Client: My target is the chloroplast ATP synthase epsilon chain from Pentapetalae: MTLLKLCVLTPNQIVWDSEVEQIILSTSSGQIGILPNHIPIATALNIGILRLNSNGQWFSIALMGGVARIANNAITILVKDAKVR

My starting design is an antibody Fv: VH: EVQLVQSGAEVKKPGASVKVSCKASGYDIIFYGMHWVRQAPGQGLEWIGGIIPALDAAYYRRKFQGRVTMTADTSTSTVYMELSSLRSEDTAVYYCARLGPILSDDPPYLDYWGQGTLVTVSS VL: DVQVTQSPSSLSASVGDRVTITCRSSQSVKPGSRLNSLSWYLHKPGKAPQLLIYDISNRASGVPDRFSGSGSGTDFTLTISSLQPEDFATYYCLQQRGFLPTFGQGTKVEIK

Predicted complex (target, then binder):
Amino acid sequence: MTLLKLCVLTPNQIVWDSEVEQIILSTSSGQIGILPNHIPIATALNIGILRLNSNGQWFSIALMGGVARIANNAITILVKDAKVR
Amino acid sequence: EVQLVQSGAEVKKPGASVKVSCKASGYDIIFYGMHWVRQAPGQGLEWIGGIIPALDAAYYRRKFQGRVTMTADTSTSTVYMELSSLRSEDTAVYYCARLGPILSDDPPYLDYWGQGTLVTVSS
Amino acid sequence: DVQVTQSPSSLSASVGDRVTITCRSSQSVKPGSRLNSLSWYLHKPGKAPQLLIYDISNRASGVPDRFSGSGSGTDFTLTISSLQPEDFATYYCLQQRGFLPTFGQGTKVEIK
């Protein structure tokens, strides 16, 4: 099974660093579900929730403004602040 | 061509502040980070902090928190580092260095460096 | 906090020598990780530092073939296969975790 390489960063810390099965990223225009082999995207993020599935479990990360890039089964999310819930 | 040009040397007394500028050209600073690194005489390289202009977010080595402020002016493509409450041990050459693209498939690294600014703190 | 230790602190060598500098990080570094990276820099007196090696083993643009990087896990090596007169400098490894770097203490390579 191909996995996504997810990293969630603030300037001060690494908030999340793992391979995950999928994510759901909230944007201003709605939710985007990301599975392996998704087409490349880059997007600004508002305040919102990142949901991720790792080993069959769902986790949530509250995000406070930033940018995300998805390409080559890699997801980089850089935000001013984040909180794992 | 990417260039980072820093302001000139400064001589300061203990307790003063210094503000060093780093003007970037040849690229758009919004897509990169900028770090500040210093070298005191006889010492190694020491990271001070950095700024990510796209986030308007600065972050500092704990040793410098409370004494350092980093800002960016995207309209002039210039990053500033201000260090306050100077001590003799702050005498060093201060470098700005570009952190590679903030969103990339590759790990970031410090690819372009300014020429350095000597700050001398003496009584 | 990440700790990075270089060895040796200094060495004396002649032109033509093979030079090996090691770097140990308290955090594991995996090639191609966007979160953790290890890089090597050269610094000569009166000049700005210069990137030599990024992501453990990739030579930066314009860096001669005599410089190579290797390693895995927590142990990394910079090798200069045949030392040249312009290579007398101080070399630093840098471990970067996210955006937060930690320099090694440096290795001064001096003429014998």
């Amino acid at each position: 099974m191909t996995l996504l390489k997810l990293c969630v960063l603030t300037p001060n810390q690494i908030v999340w660093d793992s391979e995950v099965e999928q994510i759901i990223l909230s944007t201003s225009s709605g939710q985007i579900g990301i599975l392996p082999n998704h087409i490349p995207i880059a997007t600004a993020l508002n305040i919102g929730i990142l949901r991720l599935n790792s080993n069959g479990q769902w986790f949530s990360i509250a995000l406070m403004g930033g940018v995300a890039r998805i390409a080559n089964n890699a997801i980089t999310i850089l935000v001013k602040d984040a909180k794992v819930r | 061509e990417v260039q980072l040009v820093q302001s000139g040397a400064e001589v300061k007394k203990p307790g003063a502040s210094v503000k060093v500028s780093c003007k970037a050209s040849g690229y758009d600073i919004i897509f990169y980070g900028m770090h500040w690194v210093r070298q005191a005489p006889g010492q190694g390289l020491e990271w001070i902090g950095g700024i990510i202009p796209a986030l308007d977010a600065a972050y500092y080595r704990r040793k410098f928190q409370g004494r350092v402020t980093m800002t960016a002016d995207t309209s002039t493509s210039t990053v500033y580092m201000e260090l306050s409450s100077l001590r003799s041990e702050d005498t060093a050459v201060y470098y700005c260095a570009r952190l590679g693209p903030i969103l990339s498939d590759d790990p970031p690294y410090l690819d372009y460096w300014g020429q350095g600014t000597l700050v001398t703190v003496s009584s | 906090d990440v700790q990075v230790t270089q060895s040796p602190s200094s060495l004396s060598a002649s032109v033509g020598d093979r030079v090996t500098i090691t770097c140990r990080s308290s955090q594991s570094v995996k090639p191609g990780s966007r979160l953790n990276s290890l890089s090597w820099y050269l610094h000569k007196p009166g000049k700005a530092p210069q990137l030599l090696i990024y992501d453990i083993s990739n030579r930066a643009s314009g860096v001669p073939d005599r410089f190579s990087g290797s390693g895995s896990g927590t142990d990394f090596t910079l090798t200069i296969s045949s030392l040249q007169p312009e290579d007398f400098a101080t070399y630093y490894c840098l471990q970067q975790r996210g955006f937060l770097p930690t320099f090694g203490q440096g290795t001064k390579v001096e003429i014998k």

How does it sit?

Consultant: The structures here are computed, so every effect on binding is a prediction, not a measurement. Numbering runs sequentially along each chain; binder residues carry VH or VL, and unlabelled ones are the target's.

VH Leu55 rests against Pro11, Gly66, Leu78 and Lys80. VH Tyr59 meets Pro11, VH Ile102 meets Leu78, and VH Leu103 lies on Val67 and Arg69. VL Phe99 covers Leu9, Pro11 and Leu78, and VL Leu35 touches Ile14 and Asp17. VL Arg34, VL Arg97 and VL Leu100 reach Thr76, Ile14 and Asn12, respectively.

Client: Do VH p.Leu55Val and p.Asp105Pro make it stickier?

Consultant: No, about equally sticky in the prediction, so the start remains the running best. VH Val55 trades Pro11 and Gly66 for Val79, VH Pro105 settles on Ala74, and the VH Leu103 backbone hydrogen-bonds to Arg69. Lost VL contacts with Thr76 and Asp17 may offset the gains.

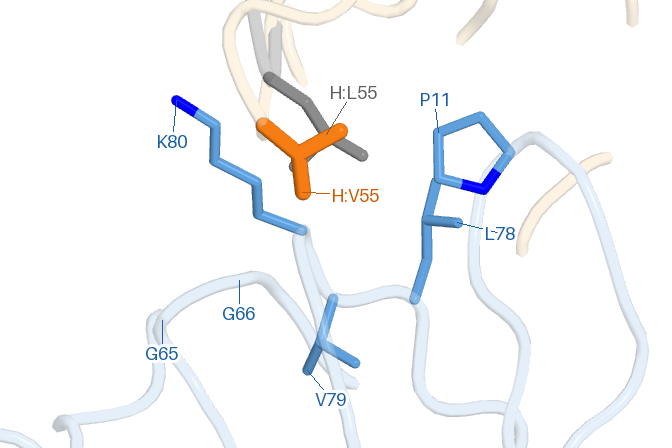
VH p.Leu55Val near Pro11, Leu78 and Val79, with the old side chain gray, the new orange and target residues blue. Each close-up shows one of several predicted models, with close polar atoms joined by dashes; only those that persist from model to model count as bonds in the text.

Client: Following VH p.Leu55Trp, how does binding compare with the running best?

Consultant: It is predicted to be worse. Leucine fits between Pro11 and Leu78, whereas this mutant has no reliable placement. The indole may be too bulky.

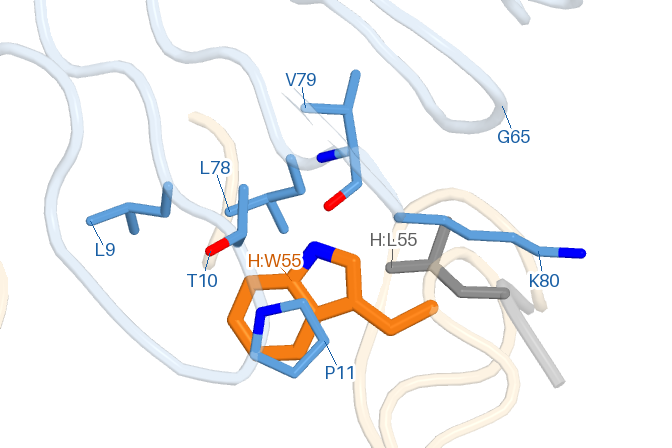
VH p.Leu55Trp near Leu9, Pro11 and Leu78.

Client: Is binding better after VH p.Leu55Lys, or not?

Consultant: Not better; it models as worse, with an uncertain pose. Plausibly, a positive charge suits neither greasy Leu78 nor like-charged Lys80, both neighbours of the leucine.

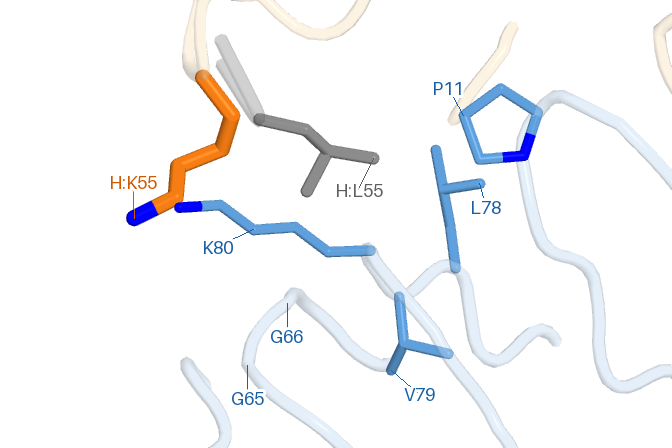
VH p.Leu55Lys, laid onto the earlier pose, near Leu78 and Lys80.

Client: Does VL p.Leu35Ile make the binder stickier?

Consultant: Yes, far stickier by prediction, and this becomes the running best. VL Ile35 keeps Ile14 and Asp17 and adds Cys7 and Leu9, although VL Arg34 loses its packing against Thr76. Branching nearer the backbone seems to suit this nonpolar strand surface.

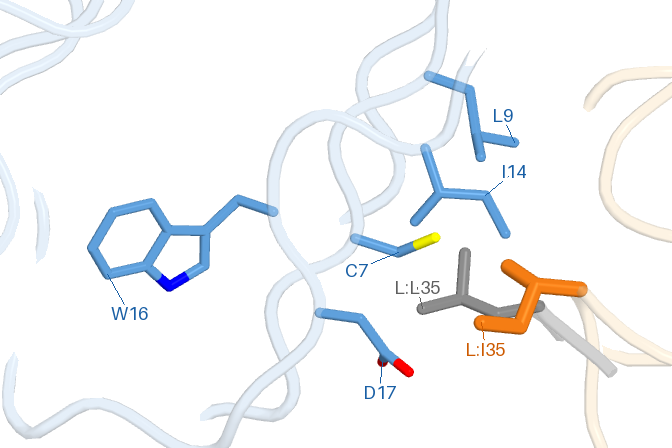
VL p.Leu35Ile among Cys7, Leu9, Ile14 and Asp17.

Client: How does a mutant with VH p.Leu55Val, p.Pro101Ser and p.Asp105Pro plus VL p.Ile35Leu compare?

Consultant: Its computed binding is worse. VL Leu35 gives up Cys7 and Asp17, and VH Pro105 exchanges a salt bridge to Arg69 for contact with Ala74. VH Val55 leaves Pro11 and Gly66 for Lys80, while VH position 101 has no stable contact either way. VH Ile30 and VH Phe31 gain contacts, apparently not enough to compensate.

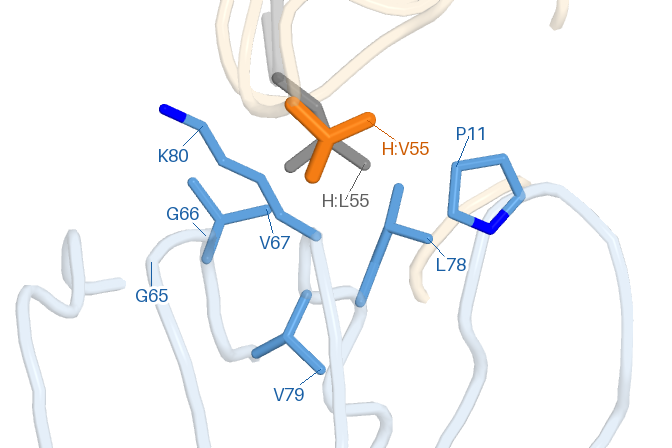
VH p.Leu55Val near Pro11, Gly66 and Leu78.

Client: Is binding better after VH p.Leu103Lys?

Consultant: No, it is predicted to be far worse. Leucine spans Val67, Arg69 and Thr76; with lysine, no dependable pose emerges. Replacing a hydrophobic contact with a positive charge beside Arg69 is the likely cost.

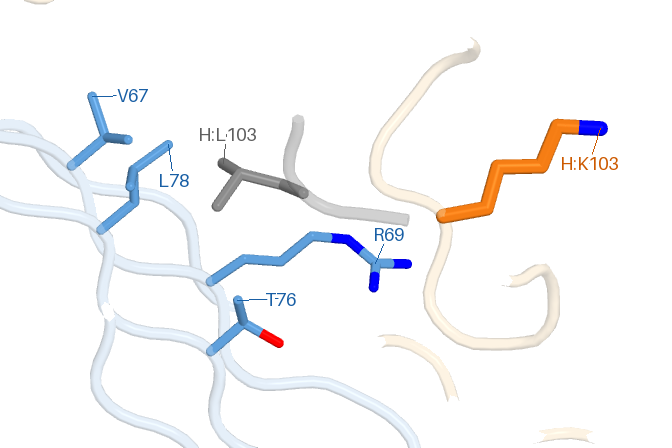
VH p.Leu103Lys, laid onto the earlier pose, near Val67, Arg69 and Thr76.

Client: Do VL p.Arg97Phe and p.Leu100Met make it stickier?

Consultant: No, less sticky in the model. VL Phe97 touches Ile14 as arginine does, but VL Met100 only grazes Pro11 and Asn12, where leucine sits against Asn12. That loosening may matter, though neither substitution is tested alone.

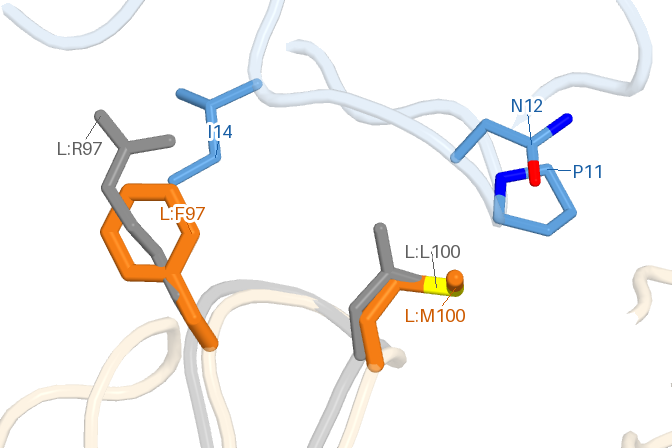
VL p.Leu100Met and p.Arg97Phe near Pro11, Asn12 and Ile14.

Client: Following VH p.Ile52Trp and p.Leu55Phe with VL p.Phe99Ile, how does it compare?

Consultant: It is expected to bind far worse, and its placement is unclear. All three original side chains gather on Pro11 and Leu78, so enlarging two and shrinking the third probably spoils a shared fit.

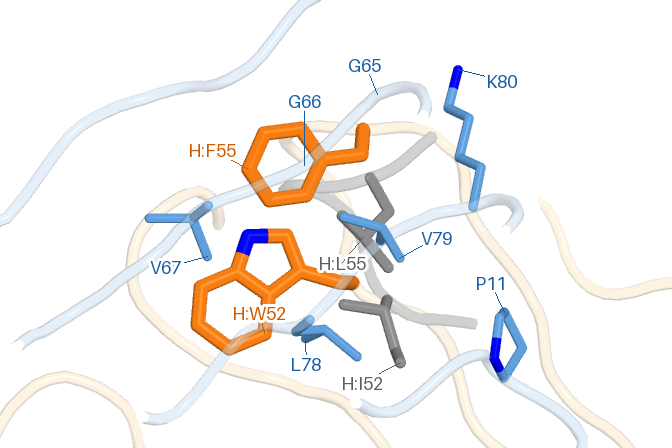
VH p.Leu55Phe and p.Ile52Trp around Pro11 and Leu78.

Client: Is binding better after VH p.Leu55Ile, p.Tyr59Trp and p.Asp105Pro, or not?

Consultant: Better, yes, as predicted binding goes, and all three carry forward. VH Ile55 keeps Pro11, Gly66 and Leu78 while swapping Val79 for Val67, and VH Trp59 stays on Pro11. VH Pro105 meets Ala74 at the expense of the Arg69 salt bridge, and VL Arg34 loses hydrogen bonds. Improved nonpolar fit may outweigh those polar losses.

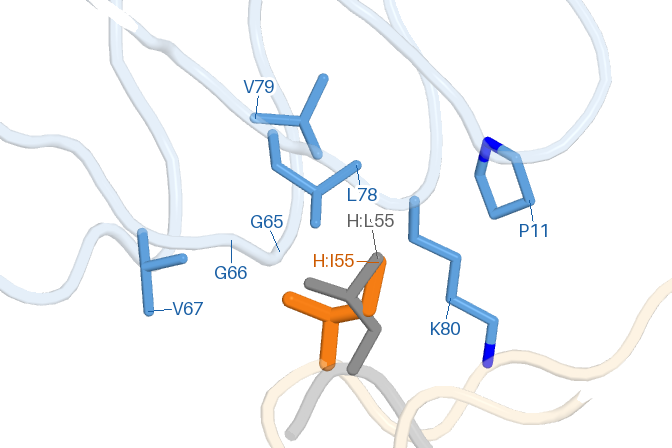
VH p.Leu55Ile near Pro11, Val67 and Leu78.

Client: Do VH p.Ile55Val, p.Asp56Gly, p.Trp59Tyr and p.Ile102Pro make it stickier?

Consultant: No, far less sticky by computation, with no trustworthy pose. The replaced residues cover Pro11, Gly66, Val67 and Leu78, though VH Asp56 merely brushes Lys80. Glycine and proline could also reshape their loops, but the cause is unresolved.

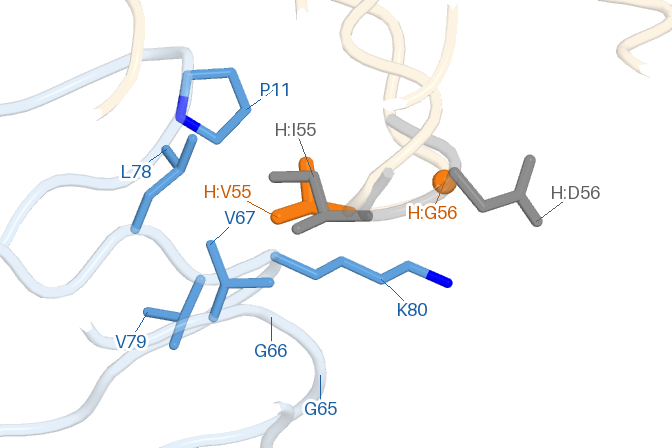
VH p.Ile55Val and p.Asp56Gly near Pro11, Leu78 and Lys80.

Client: How does it compare following VH p.Ala57Lys and p.Trp59Tyr?

Consultant: Modelled binding is worse than the running best's. VH Ala57 lightly touches Pro11 and Lys80, whereas lysine finds no lasting partner; VH Tyr59 keeps Pro11. The binder shifts, gaining VH Phe31 contacts but losing others with Gly66, Leu78 and Asp17. Perhaps a long cation fits poorly near Lys80.

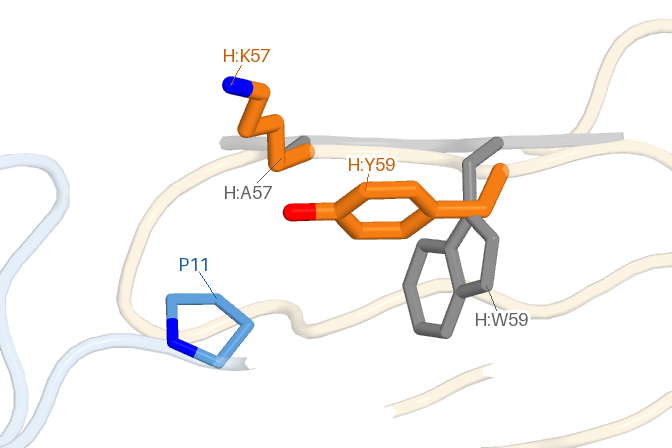
VH p.Trp59Tyr and p.Ala57Lys near Pro11, with the old binder laid onto the new pose.

Client: Is binding better after VH p.Trp59Val and p.Leu103Tyr with VL p.Arg34Phe?

Consultant: No, the prediction is far worse. VH Val59 adds Asn12, and VL Phe34 sits closer on Cys7 and Thr76. VH Tyr103 leaves Thr76 and reaches Leu78, while VH Ile102 loses Leu78 and VL Phe99 loses both Leu9 and Leu78. The tyrosine may be crowding them out.

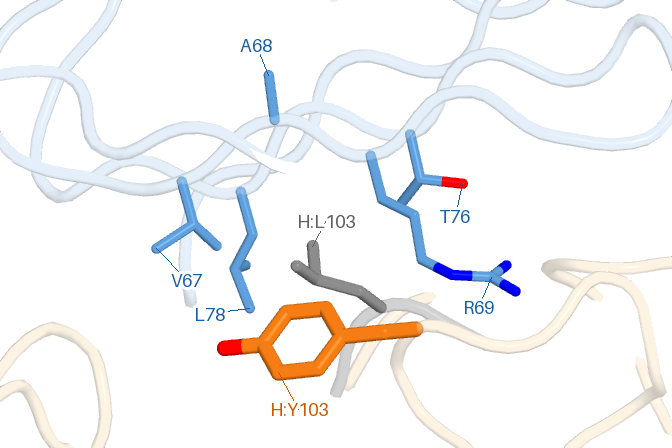
VH p.Leu103Tyr near Val67, Arg69 and Leu78.

Client: Does VH p.Ile55Val alone make it stickier?

Consultant: No, it is predicted to be less sticky. Valine, one carbon smaller, holds Gly66 and Leu78 but loses Pro11 and Val67, suggesting that isoleucine's reach matters in this setting.

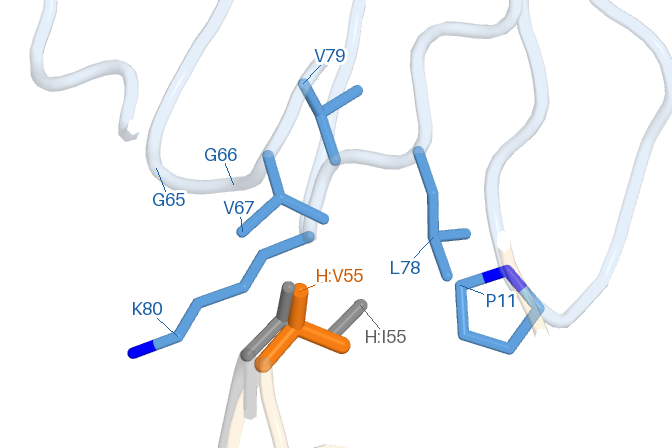
VH p.Ile55Val near Pro11, Gly66, Val67 and Leu78.

Client: Following VH p.Ile55Met and p.Ile102Arg with VL p.Arg34Ile and p.Arg97Glu, how does it compare?

Consultant: Computed binding is far worse, and the mutant cannot be placed with confidence. Arginine replaces a nonpolar contact with Leu78, and glutamate replaces the side chain lying on Ile14. Either could hurt, but no substitution can be singled out.

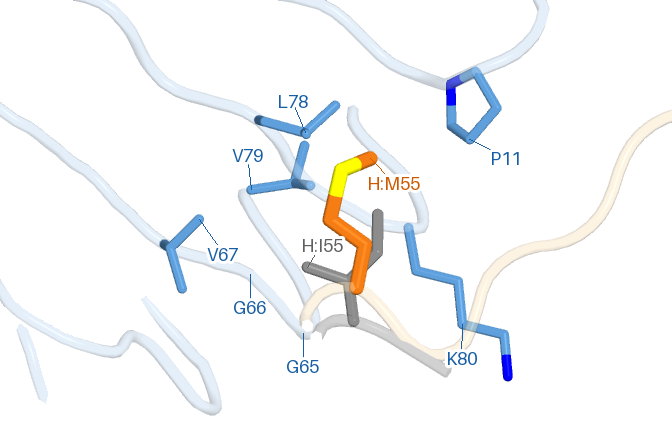
VH p.Ile55Met, laid onto the earlier pose, near Pro11 and Leu78.

Client: Is binding better after VH p.Ile52Leu and p.Trp59Tyr, or not?

Consultant: Better, yes, in the model, making this the running best. VH Leu52 keeps Leu78 and adds Pro11, VH Tyr59 remains on Pro11, and the VH Ile55 backbone gains a hydrogen bond to Lys80. Together they may let the loop seat more snugly.

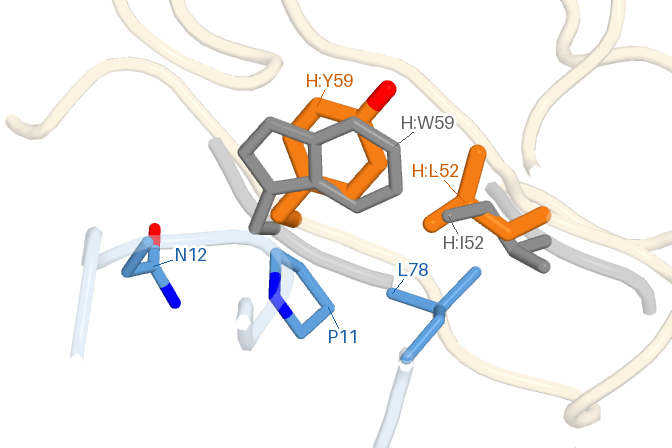
VH p.Trp59Tyr and p.Ile52Leu near Pro11, Asn12 and Leu78.

Client: Do VH p.Met34Leu, p.Ile55Val and p.Tyr59His with VL p.Ile35Leu make it stickier?

Consultant: Yes, stickier by prediction, so all four are kept. VH His59 still lies on Pro11 and adds hydrogen bonds to its backbone and to Asn12. VH Val55 retreats to Leu78, Val79 and Lys80, losing the backbone hydrogen bond, while VH Ile30 and VH Phe31 take up Val67. VL Leu35 trades Cys7, Ile14 and Asp17 for Leu9, and VH position 34 still has no stable contact.

Since isoleucine wins the isolated comparisons at VH 55 and VL 35, histidine's bonds are a plausible source of the gain, but only the combination earns credit.

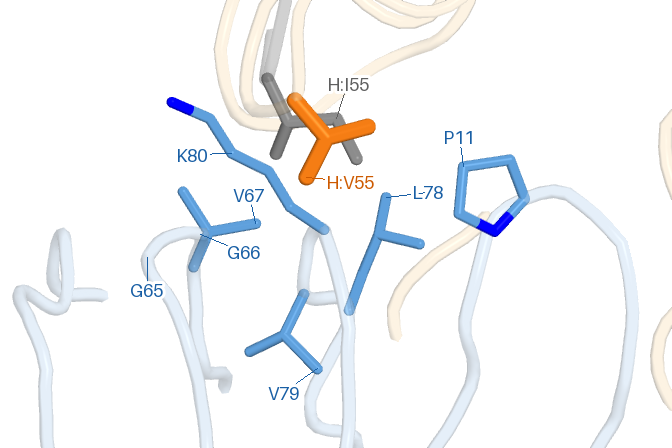
VH p.Ile55Val near Leu78, Val79 and Lys80.

Client: Which design is best overall?

Consultant: That last mutant, predicted to bind far better than the start. It carries VH p.Met34Leu, p.Ile52Leu, p.Leu55Val, p.Tyr59His and p.Asp105Pro, with VL back at its starting sequence: VH: EVQLVQSGAEVKKPGASVKVSCKASGYDIIFYGLHWVRQAPGQGLEWIGGILPAVDAAHYRRKFQGRVTMTADTSTSTVYMELSSLRSEDTAVYYCARLGPILSPDPPYLDYWGQGTLVTVSS VL: DVQVTQSPSSLSASVGDRVTITCRSSQSVKPGSRLNSLSWYLHKPGKAPQLLIYDISNRASGVPDRFSGSGSGTDFTLTISSLQPEDFATYYCLQQRGFLPTFGQGTKVEIK

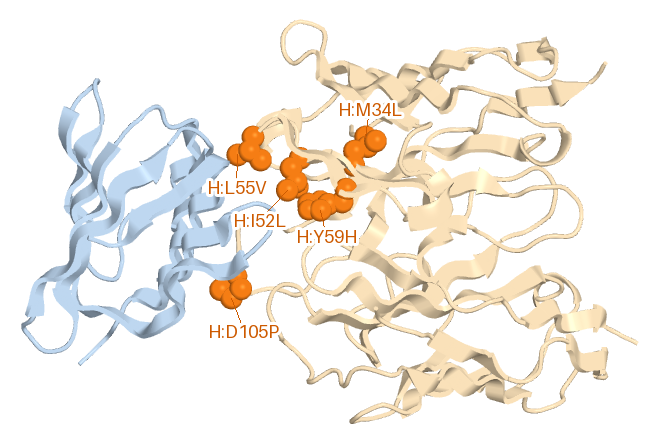
The final complex, target pale blue and binder pale orange, with side chains differing from the start as orange spheres.

Client: What does this target want from a binder?

Consultant: The predictions favor close nonpolar cover of Pro11 and Leu78, using leucine at VH 52, a branched aliphatic residue at VH 55 and phenylalanine at VL 99. They favor leucine at VH 103 across Val67, Arg69 and Thr76, and a ring at VH 59 on Pro11, with histidine also offering hydrogen bonds. Proline at VH 105, against Ala74, works in some combinations. Isoleucine is favored over valine at VH 55 and strongly over leucine at VL 35 when compared singly, although the best combination has it at neither.

They disfavor tryptophan or lysine at VH 55 and, especially, lysine at VH 103. Less certainly, since the evidence comes from combined substitutions, they argue against lysine at VH 57, proline or arginine at VH 102, and bulky rings at VH 52 or VH 103.